# Side-chain substitutions in a minibinder against 4-carboxymuconolactone decarboxylase

The target was 4-carboxymuconolactone decarboxylase from Alphaproteobacteria.

Target sequence: MSRLDFDENAFFQAGKEVWFEMRGPAVAQKAMDEAAQHEMTRDLRQFLFEHCFGAVWNRPGLERVTRSTITISVLTALGRTEELKSHIRMGLNNGLTREELKEIFLHVGVYAGVPTAVAAVRAAMEVFAELDKPAG

Starting binder sequence: SGAFAGVDFDDEDDVEALLDVLTGFVKAIKAGEEPTEEQQDAFDVFAEYYIENPDDASLTRELEVIYNIGKNYNIYKESQ

Modelled complex:
């Protein structure tokens, strides 16, 4: 029904900018509007913008593509398939190639077990299949 | 289809001209702006070539990244 407000402090604004750039502004705005409909999702999005994207992703010490590599590796090891697909899309937007994703999954598989690599490859192939659909 | 229908992917000048427009396409998307018709047409021609010729040596790392960004954009645009 009614849209709840965010606290648009400086950390929130910095995190919003980072995430919008990585996700794509149109998709990001839709997700923001959906989150604003409920206190639980609004508060989670507020927390993520302040603490994940504003406080960590926005730090200059690693390139965004490197941060994507780390994030994708952790999500692969944890088996978080839906979040992994989202970060594969953002990693590609941040400049990862499909060959690099393959190398990431192989590397994680050595340390976290082959089944985690198998699941990650399947998730990535789903994302690639979606991207490679012909126009129209 | 549009200004780029006759692009010769073996011609360095054609590829360079296409890349310039594709760079603008990506910049527009990242800025939250709607790409121009020329930018969208350039991407559509390029994406069709990329899908049909995935092993072409002229398709650099930079072009793959552009392909992925534009396809992500087009998918989300269609879902709105």
């Amino acid at each position: 029904m009614s849209r709840l407000d965010f606290d648009e402090n400086a950390f929130f604004q910095a995190g919003k900018e980072v995430w919008f750039e990585m996700r794509g502004p149109a998709v990001a705005q839709k997700a923001m509007d959906e989150a604003a409909q409920h206190e639980m999702t609004r508060d989670l999005r507020q927390f993520l913008f302040e603490h994940c994207f504003g406080a960590v992703w926005n730090r200059p010490g690693l390139e965004r593509v490197t941060r994507s590599t780390i994030t994708i590796s952790v999500l692969t090891a944890l088996g978080r398939t839906e979040e992994l697909k989202s970060h594969i899309r953002m990693g590609l937007n941040n400049g990862l190639t499909r060959e690099e994703l393959k190398e990431i999954f192989l590397h994680v598989g050595v340390y976290a077990g082959v089944p985690t690599a198998v699941a990650a490859v399947r998730a990535a192939m789903e994302v690639f299949a979606e991207l490679d659909k012909p126009a129209g | 289809s549009g200004a780029f229908a006759g692009v010769d992917f073996d011609d360095e000048d054609d590829v360079e001209a296409l890349l310039d427009v594709l760079t603008g396409f990506v910049k527009a998307i990242k800025a939250g702006e709607e790409p121009t018709e020329e930018q969208q047409d350039a991407f559509d021609v390029f994406a069709e070539y990329y899908i049909e010729n995935p092993d072409d040596a002229s398709l650099t790392r930079e072009l793959e990244v552009i392909y992925n960004i534009g396809k992500n954009y087009n998918i989300y645009k269609e879902s709105q």

All structures and binding effects described here were computed, and would need to be confirmed by experiment.

## K71N/Q80D

Predicted binding after K71N/Q80D was weaker. In the binder's third helix, K71 had rested against target L131 and hydrogen-bonded to the backbone of L131 and K133, whereas the terminal Q80 had no consistent partner. The variant could not be placed reliably. Asparagine may have been too short to replace lysine, although the paired substitutions could not be separated.

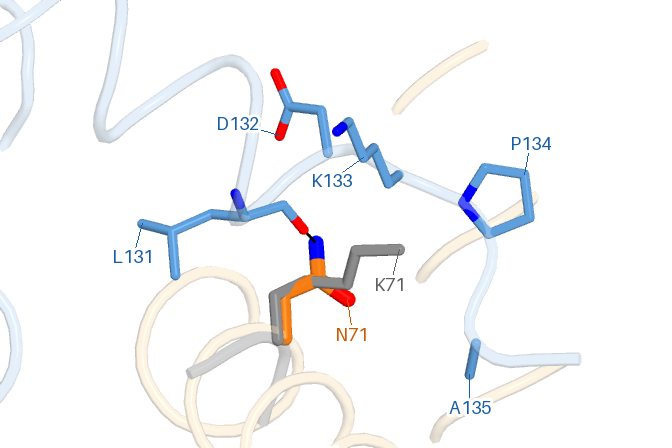
K71N near target L131, D132 and K133, with the old side chain in gray, the new one in orange and target residues in blue. Here and below, any dashes link polar atoms that lie close in one sampled model; the description keeps to bonds found in a majority of the models.

## A31G/R61K

A31G/R61K had essentially no effect on modelled binding and was not retained. In the first helix, glycine gave up a marginal contact with target P25. In the third, lysine preserved arginine's salt bridge to target E100 and packing against T97, but lost its hydrogen bond to the G95 backbone. Binder K30 gained one to the target's N93 backbone. Conserving the positive charge plausibly made the exchange tolerable.

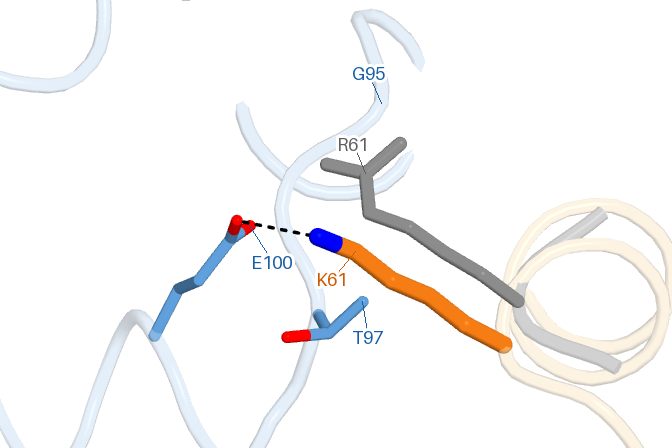
R61K beside target G95, T97 and E100.

## N68M

With N68M included, the binder was expected to underperform the best design so far. N68, in the third helix, had lain against target L92 and hydrogen-bonded to R98. With methionine, no dependable binding arrangement emerged, suggesting that a longer, nonpolar side chain fitted this site poorly.

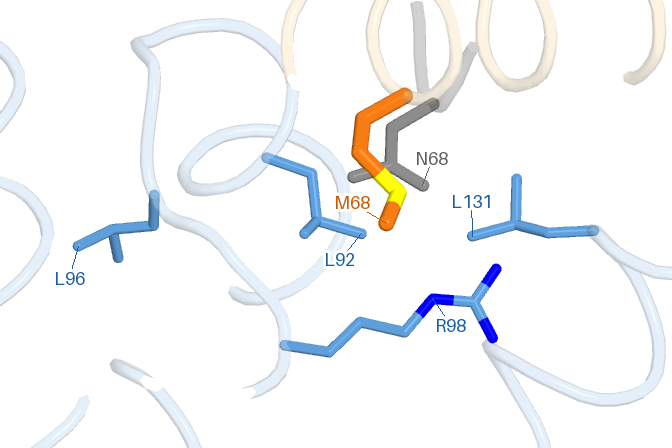
N68M among target L92, L96, R98 and L131.

## N72Q

Applied to the best design so far, N72Q favored predicted binding and was carried forward. This third-helix asparagine had hydrogen-bonded to target N93 and contacted L131. Glutamine kept these interactions while also packing against R89 and hydrogen-bonding to its backbone. The extra methylene apparently extended the amide's reach without sacrificing its existing partners.

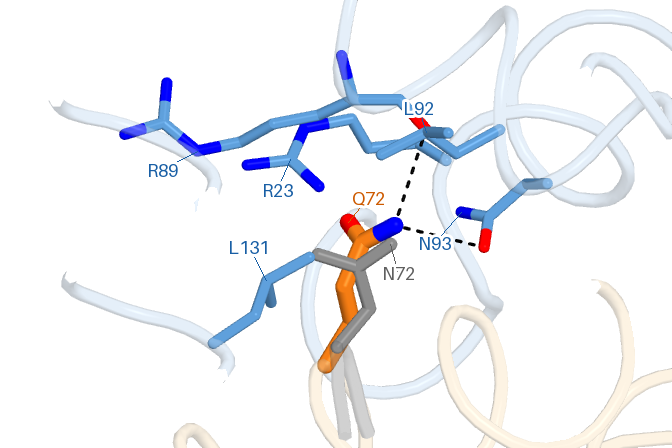
N72Q with target R89, N93 and L131.

## R61L

Computed binding after R61L was much weaker. Arginine had engaged the target's G95 backbone, T97 and E100, and the leucine variant had no reliable placement. Leucine offers neither a charge nor a side-chain hydrogen-bond donor. Together with the tolerance of lysine, this pointed to the salt bridge with E100 as an important anchor.

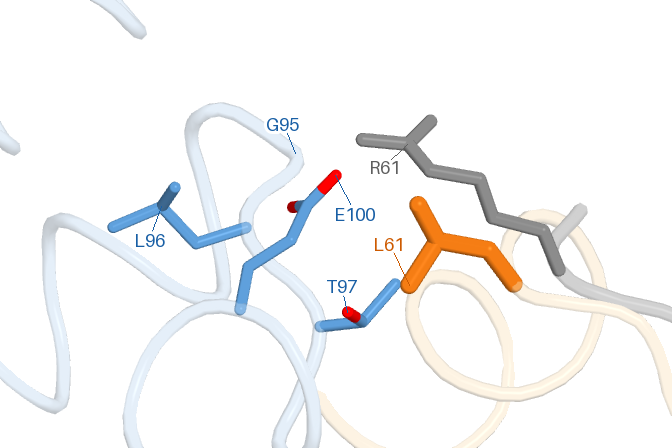
R61L, superimposed on the earlier design's pose, near target G95, T97 and E100.

## Y67F

Y67F proved favorable in the predictions and was retained. Removing the hydroxyl from this third-helix residue exchanged a hydrogen bond to target D132 for packing against L131, while binder I51 came to rest against D132. Hydrogen bonds from binder N68 to target R98 and from binder K71 to the L131 backbone also disappeared. Better nonpolar packing seemingly outweighed these polar losses.

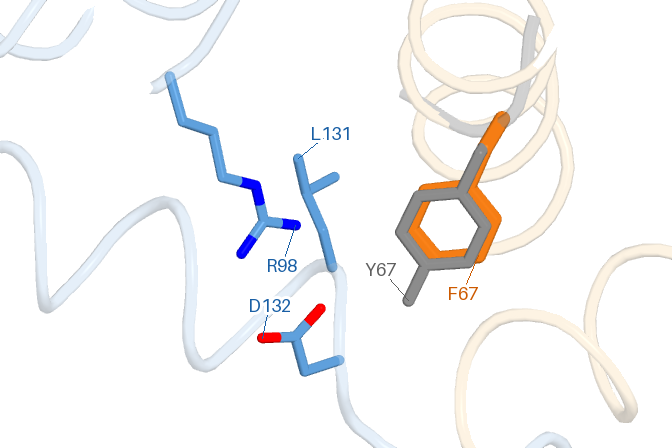
Y67F beside target R98, L131 and D132.

## Y76R

Carrying Y76R, the binder was predicted to fall far behind the best design so far. Late in the third helix, tyrosine had covered target A26, V27 and K30 and hydrogen-bonded to the A26 backbone. Arginine retained only the V27 contact and brought its positive charge close to target R23 and R89. Repulsion probably compounded the loss of aromatic packing.

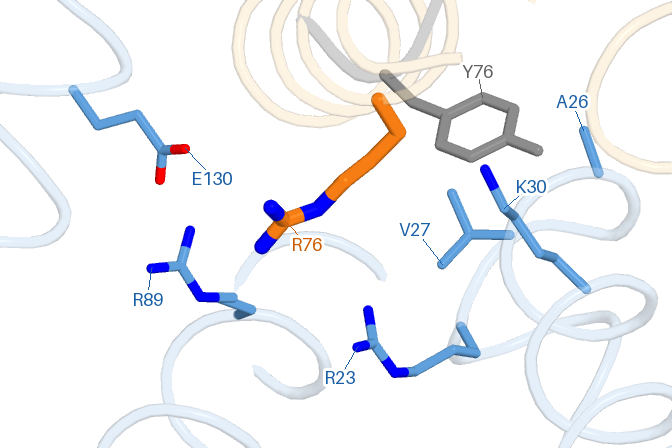
Y76R with target R23, A26, V27, K30 and R89.

## K71T

K71T strongly disfavored modelled binding. Lysine had stretched along target L131 to hydrogen-bond with the K133 backbone, and the threonine variant could not be positioned with confidence. A short, branched residue presumably lacked the reach for this role, and threonine is also less suited to a helix.

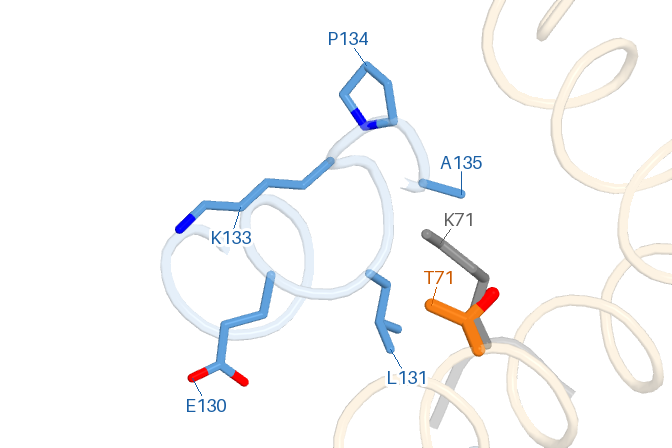
K71T near target E130, L131 and K133.

## V65Q

Predicted binding after V65Q was about the same, and valine stayed. At this third-helix position, glutamine maintained the packing against target G95 and added a hydrogen bond to the N93 backbone. Binder K30, however, lost its own bond to that backbone, so the gain and loss may have cancelled.

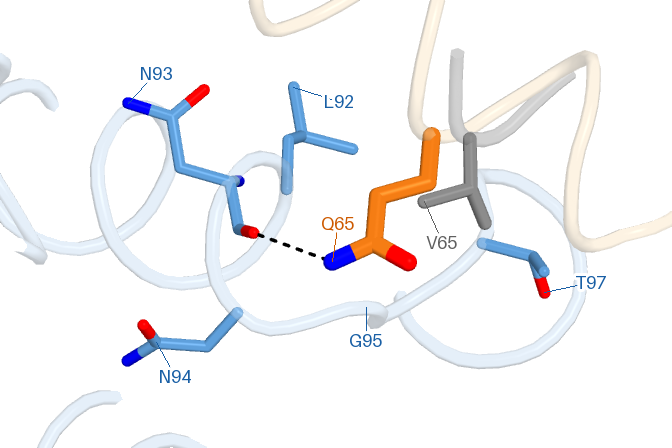
V65Q beside target N93 and G95.

## N68Q

The computed effect of N68Q was strongly unfavorable. Glutamine still contacted target L92 and restored the hydrogen bond to R98, but neighboring binder F67 no longer packed against target L131. As with methionine, added length may have been the difficulty, here disturbing a contact worth more than the recovered bond.

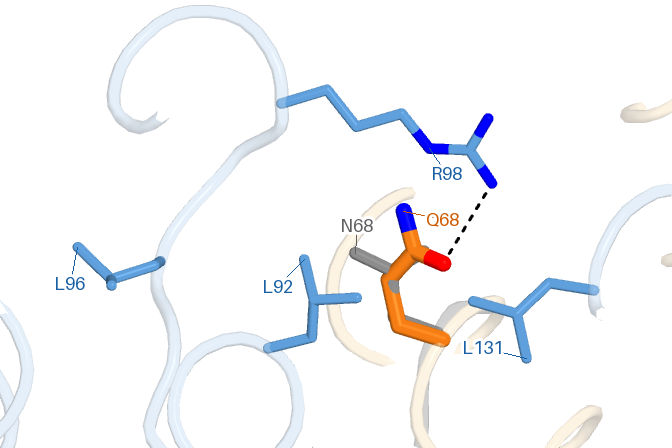
N68Q among target L92, R98 and L131.

## Q72Y

With Q72Y present, the binder was expected to perform far below the best design so far. Tyrosine hydrogen-bonded to target R23 and lay against V27 and R89, but gave up glutamine's bonds to N93 and the R89 backbone, along with its L131 contact. The site appeared to suit a flexible amide better than a bulky ring.

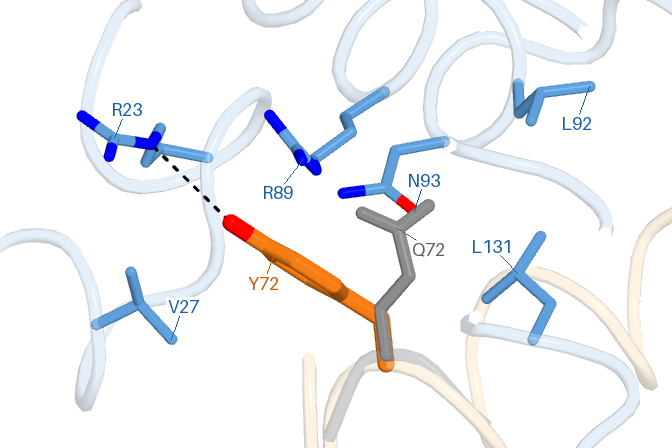
Q72Y with target R23, V27, R89, N93 and L131.

## F9Y/N68Q

Applied to the best design so far, F9Y/N68Q disfavored predicted binding. Binder position 9, in a loop, made no lasting target contact with either ring. Q68 again touched target L92 and bonded to R98, while binder F67 again lost L131. The decline was smaller than with N68Q alone, a difference the contacts did not explain.

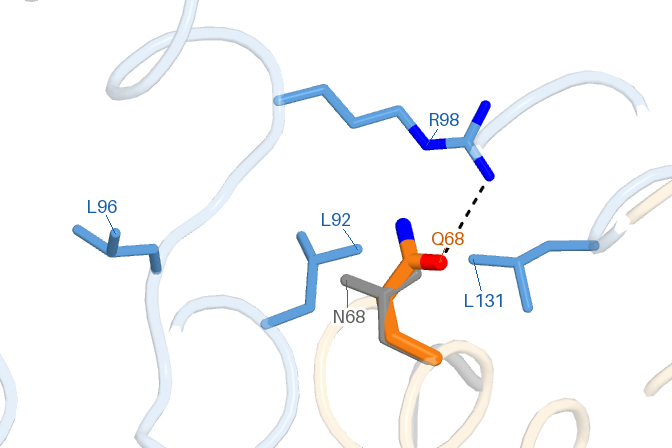
N68Q, in the F9Y/N68Q variant, near target L92, R98 and L131.

## G32I

Modelled binding after G32I was weaker. In the loop following the binder's first helix, isoleucine turned a glancing contact with target P25 into definite packing, but binder K30 lost its hydrogen bond to the target's N93 backbone. Glycine may have permitted a loop conformation that a branched residue could not adopt.

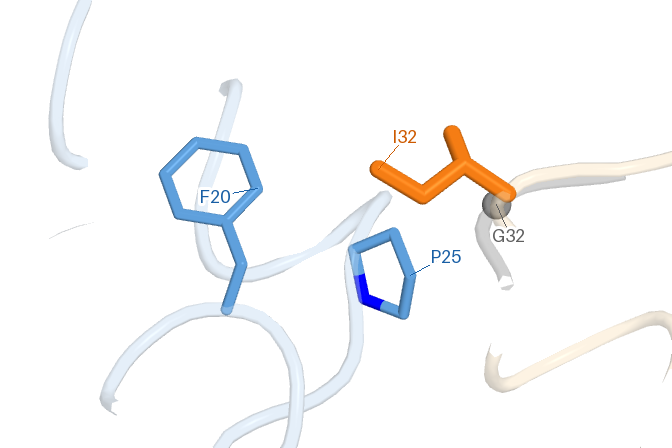
G32I beside target F20 and P25.

## I51V/E78K

I51V/E78K was computed to be unfavorable. In the second helix, valine contacted target D132 as isoleucine had. Near the end of the third, E78 had grazed target A135 and G136, and lysine grazed only G136. These small differences did not account for the result or show whether the smaller side chain or the charge reversal was responsible.

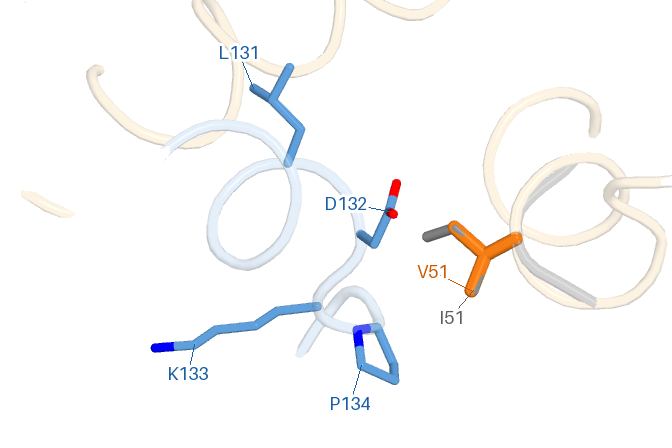
I51V near target L131, D132 and K133.

## R61A/Y76L

With R61A/Y76L included, the binder was predicted to trail the best design so far by a wide margin. Alanine lost the bonds to target E100 and G95 and only brushed T97. Leucine kept V27 but no longer engaged target A26 or K30. Binder N68 regained its bond to target R98, evidently without compensating, and either substitution could have driven the decline.

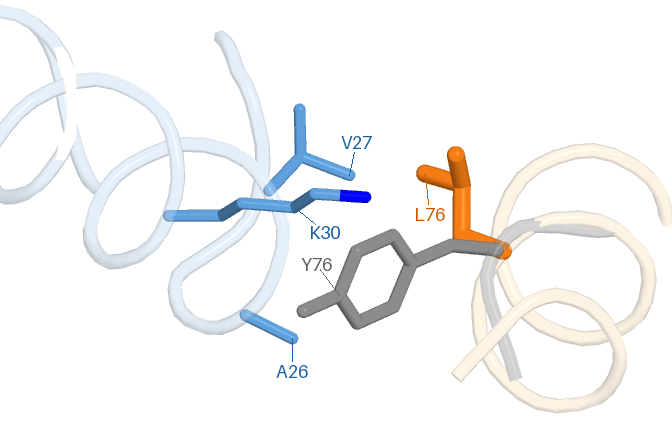
Y76L beside target A26, V27 and K30.

## E64H/Y76F

E64H/Y76F favored predicted binding, and both substitutions were carried forward. In the third helix, E64 had contacted target T97 and hydrogen-bonded to the R98 backbone, whereas histidine had no stable partner. Phenylalanine lost tyrosine's bond to the A26 backbone but still covered target A26, V27 and K30.

Nearby, binder Y73 gained packing against target A26, and binder Q80 a hydrogen bond to target K30. Binder K30, R61 and V65 respectively lost their contacts with target N93, T97 and G95. The binder may have settled toward the A26 patch, but neither substitution could be credited alone.

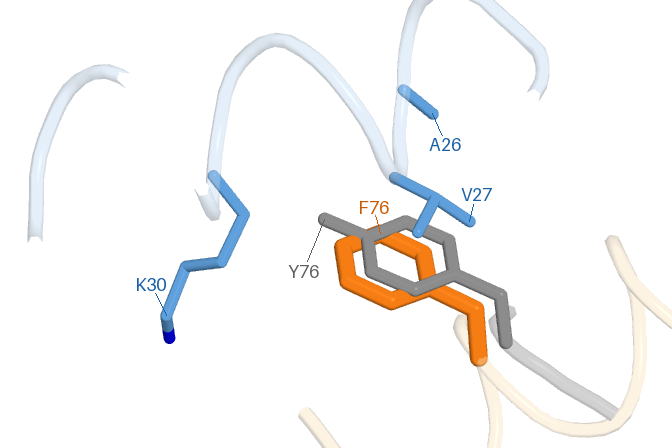
Y76F with target A26, V27 and K30.

## K71E

Computed binding after K71E was much weaker. Glutamate still lay against target L131 but lost lysine's hydrogen bonds to the L131 and K133 backbone. A carboxylate cannot donate to backbone carbonyls, and its charge may also have been unwelcome near target E130 and D132.

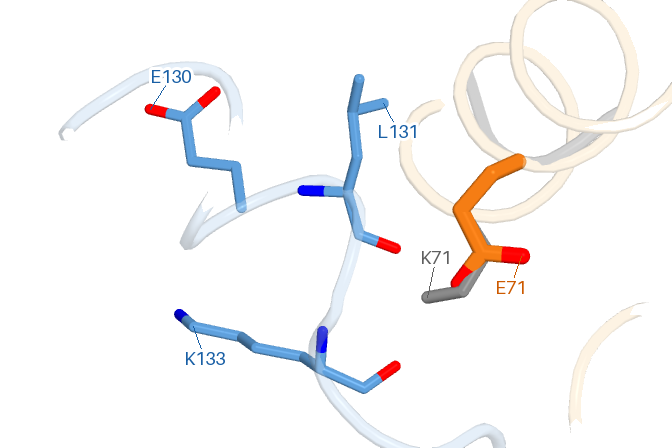
K71E near target E130, L131 and K133.

## N68M/E78R

The predicted effect of N68M/E78R was strongly unfavorable. N68 had packed against target L92, while E78 had only skimmed G136. No trustworthy arrangement of the complex was obtained, echoing the earlier result with N68M alone, although the contribution of E78R remained unresolved.

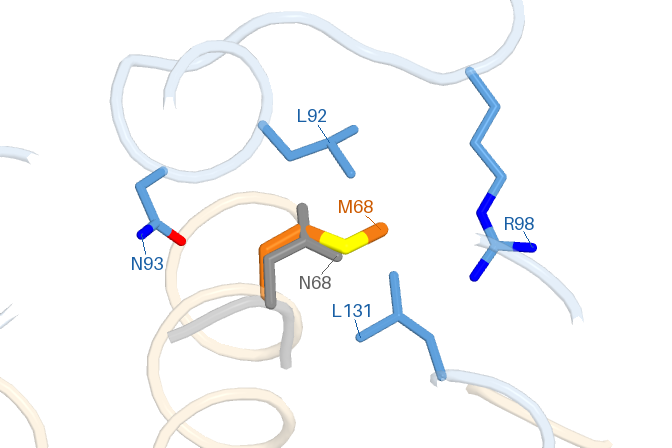
N68M among target L92, N93, R98 and L131.

## The resulting design and the target's preferences

The best design overall carried E64H/Y67F/N72Q/Y76F. Its interface was modelled with confidence, and its predicted binding was far better than that of the starting design.

Final binder sequence: SGAFAGVDFDDEDDVEALLDVLTGFVKAIKAGEEPTEEQQDAFDVFAEYYIENPDDASLTRELHVIFNIGKQYNIFKESQ

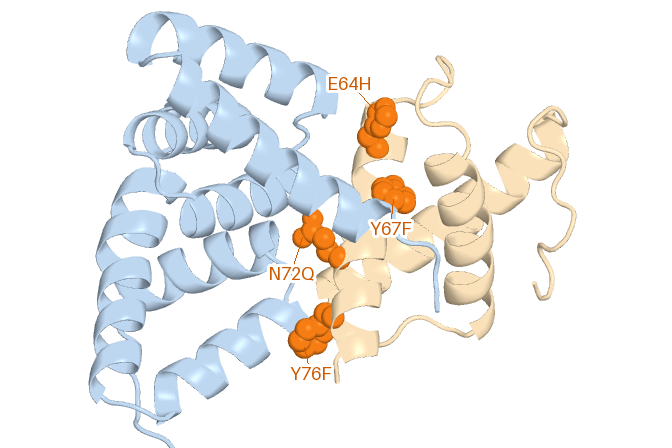
The whole final complex, with the target in pale blue, the binder in pale orange and side chains differing from the start as orange spheres.

The predictions favored an interface carried by the binder's third helix. Its polar anchors were a positive residue at 61 facing target E100, a lysine at 71 reaching the L131 and K133 backbone, and a glutamine at 72 bonding to R23, N93 and the R89 backbone. Position 68 suited a compact asparagine against target L92.

Around these, the models favored phenylalanine at 67 against target L131 and an aromatic ring at 76 over A26, V27 and K30. Binder I51, I69, Y73 and I75 supplied further packing, and position 65 accepted valine or glutamine. Histidine at 64 was supported only in combination with F76.

The predictions argued against removing the charge at 61, placing short or acidic residues at 71, lengthening 68, introducing a bulky ring at 72, or replacing the loop glycine at 32 with isoleucine. They also disfavored positive charge at 76, near target R23 and R89. A new contact generally offered no predicted benefit when it came at the expense of these anchors or the neighboring packing.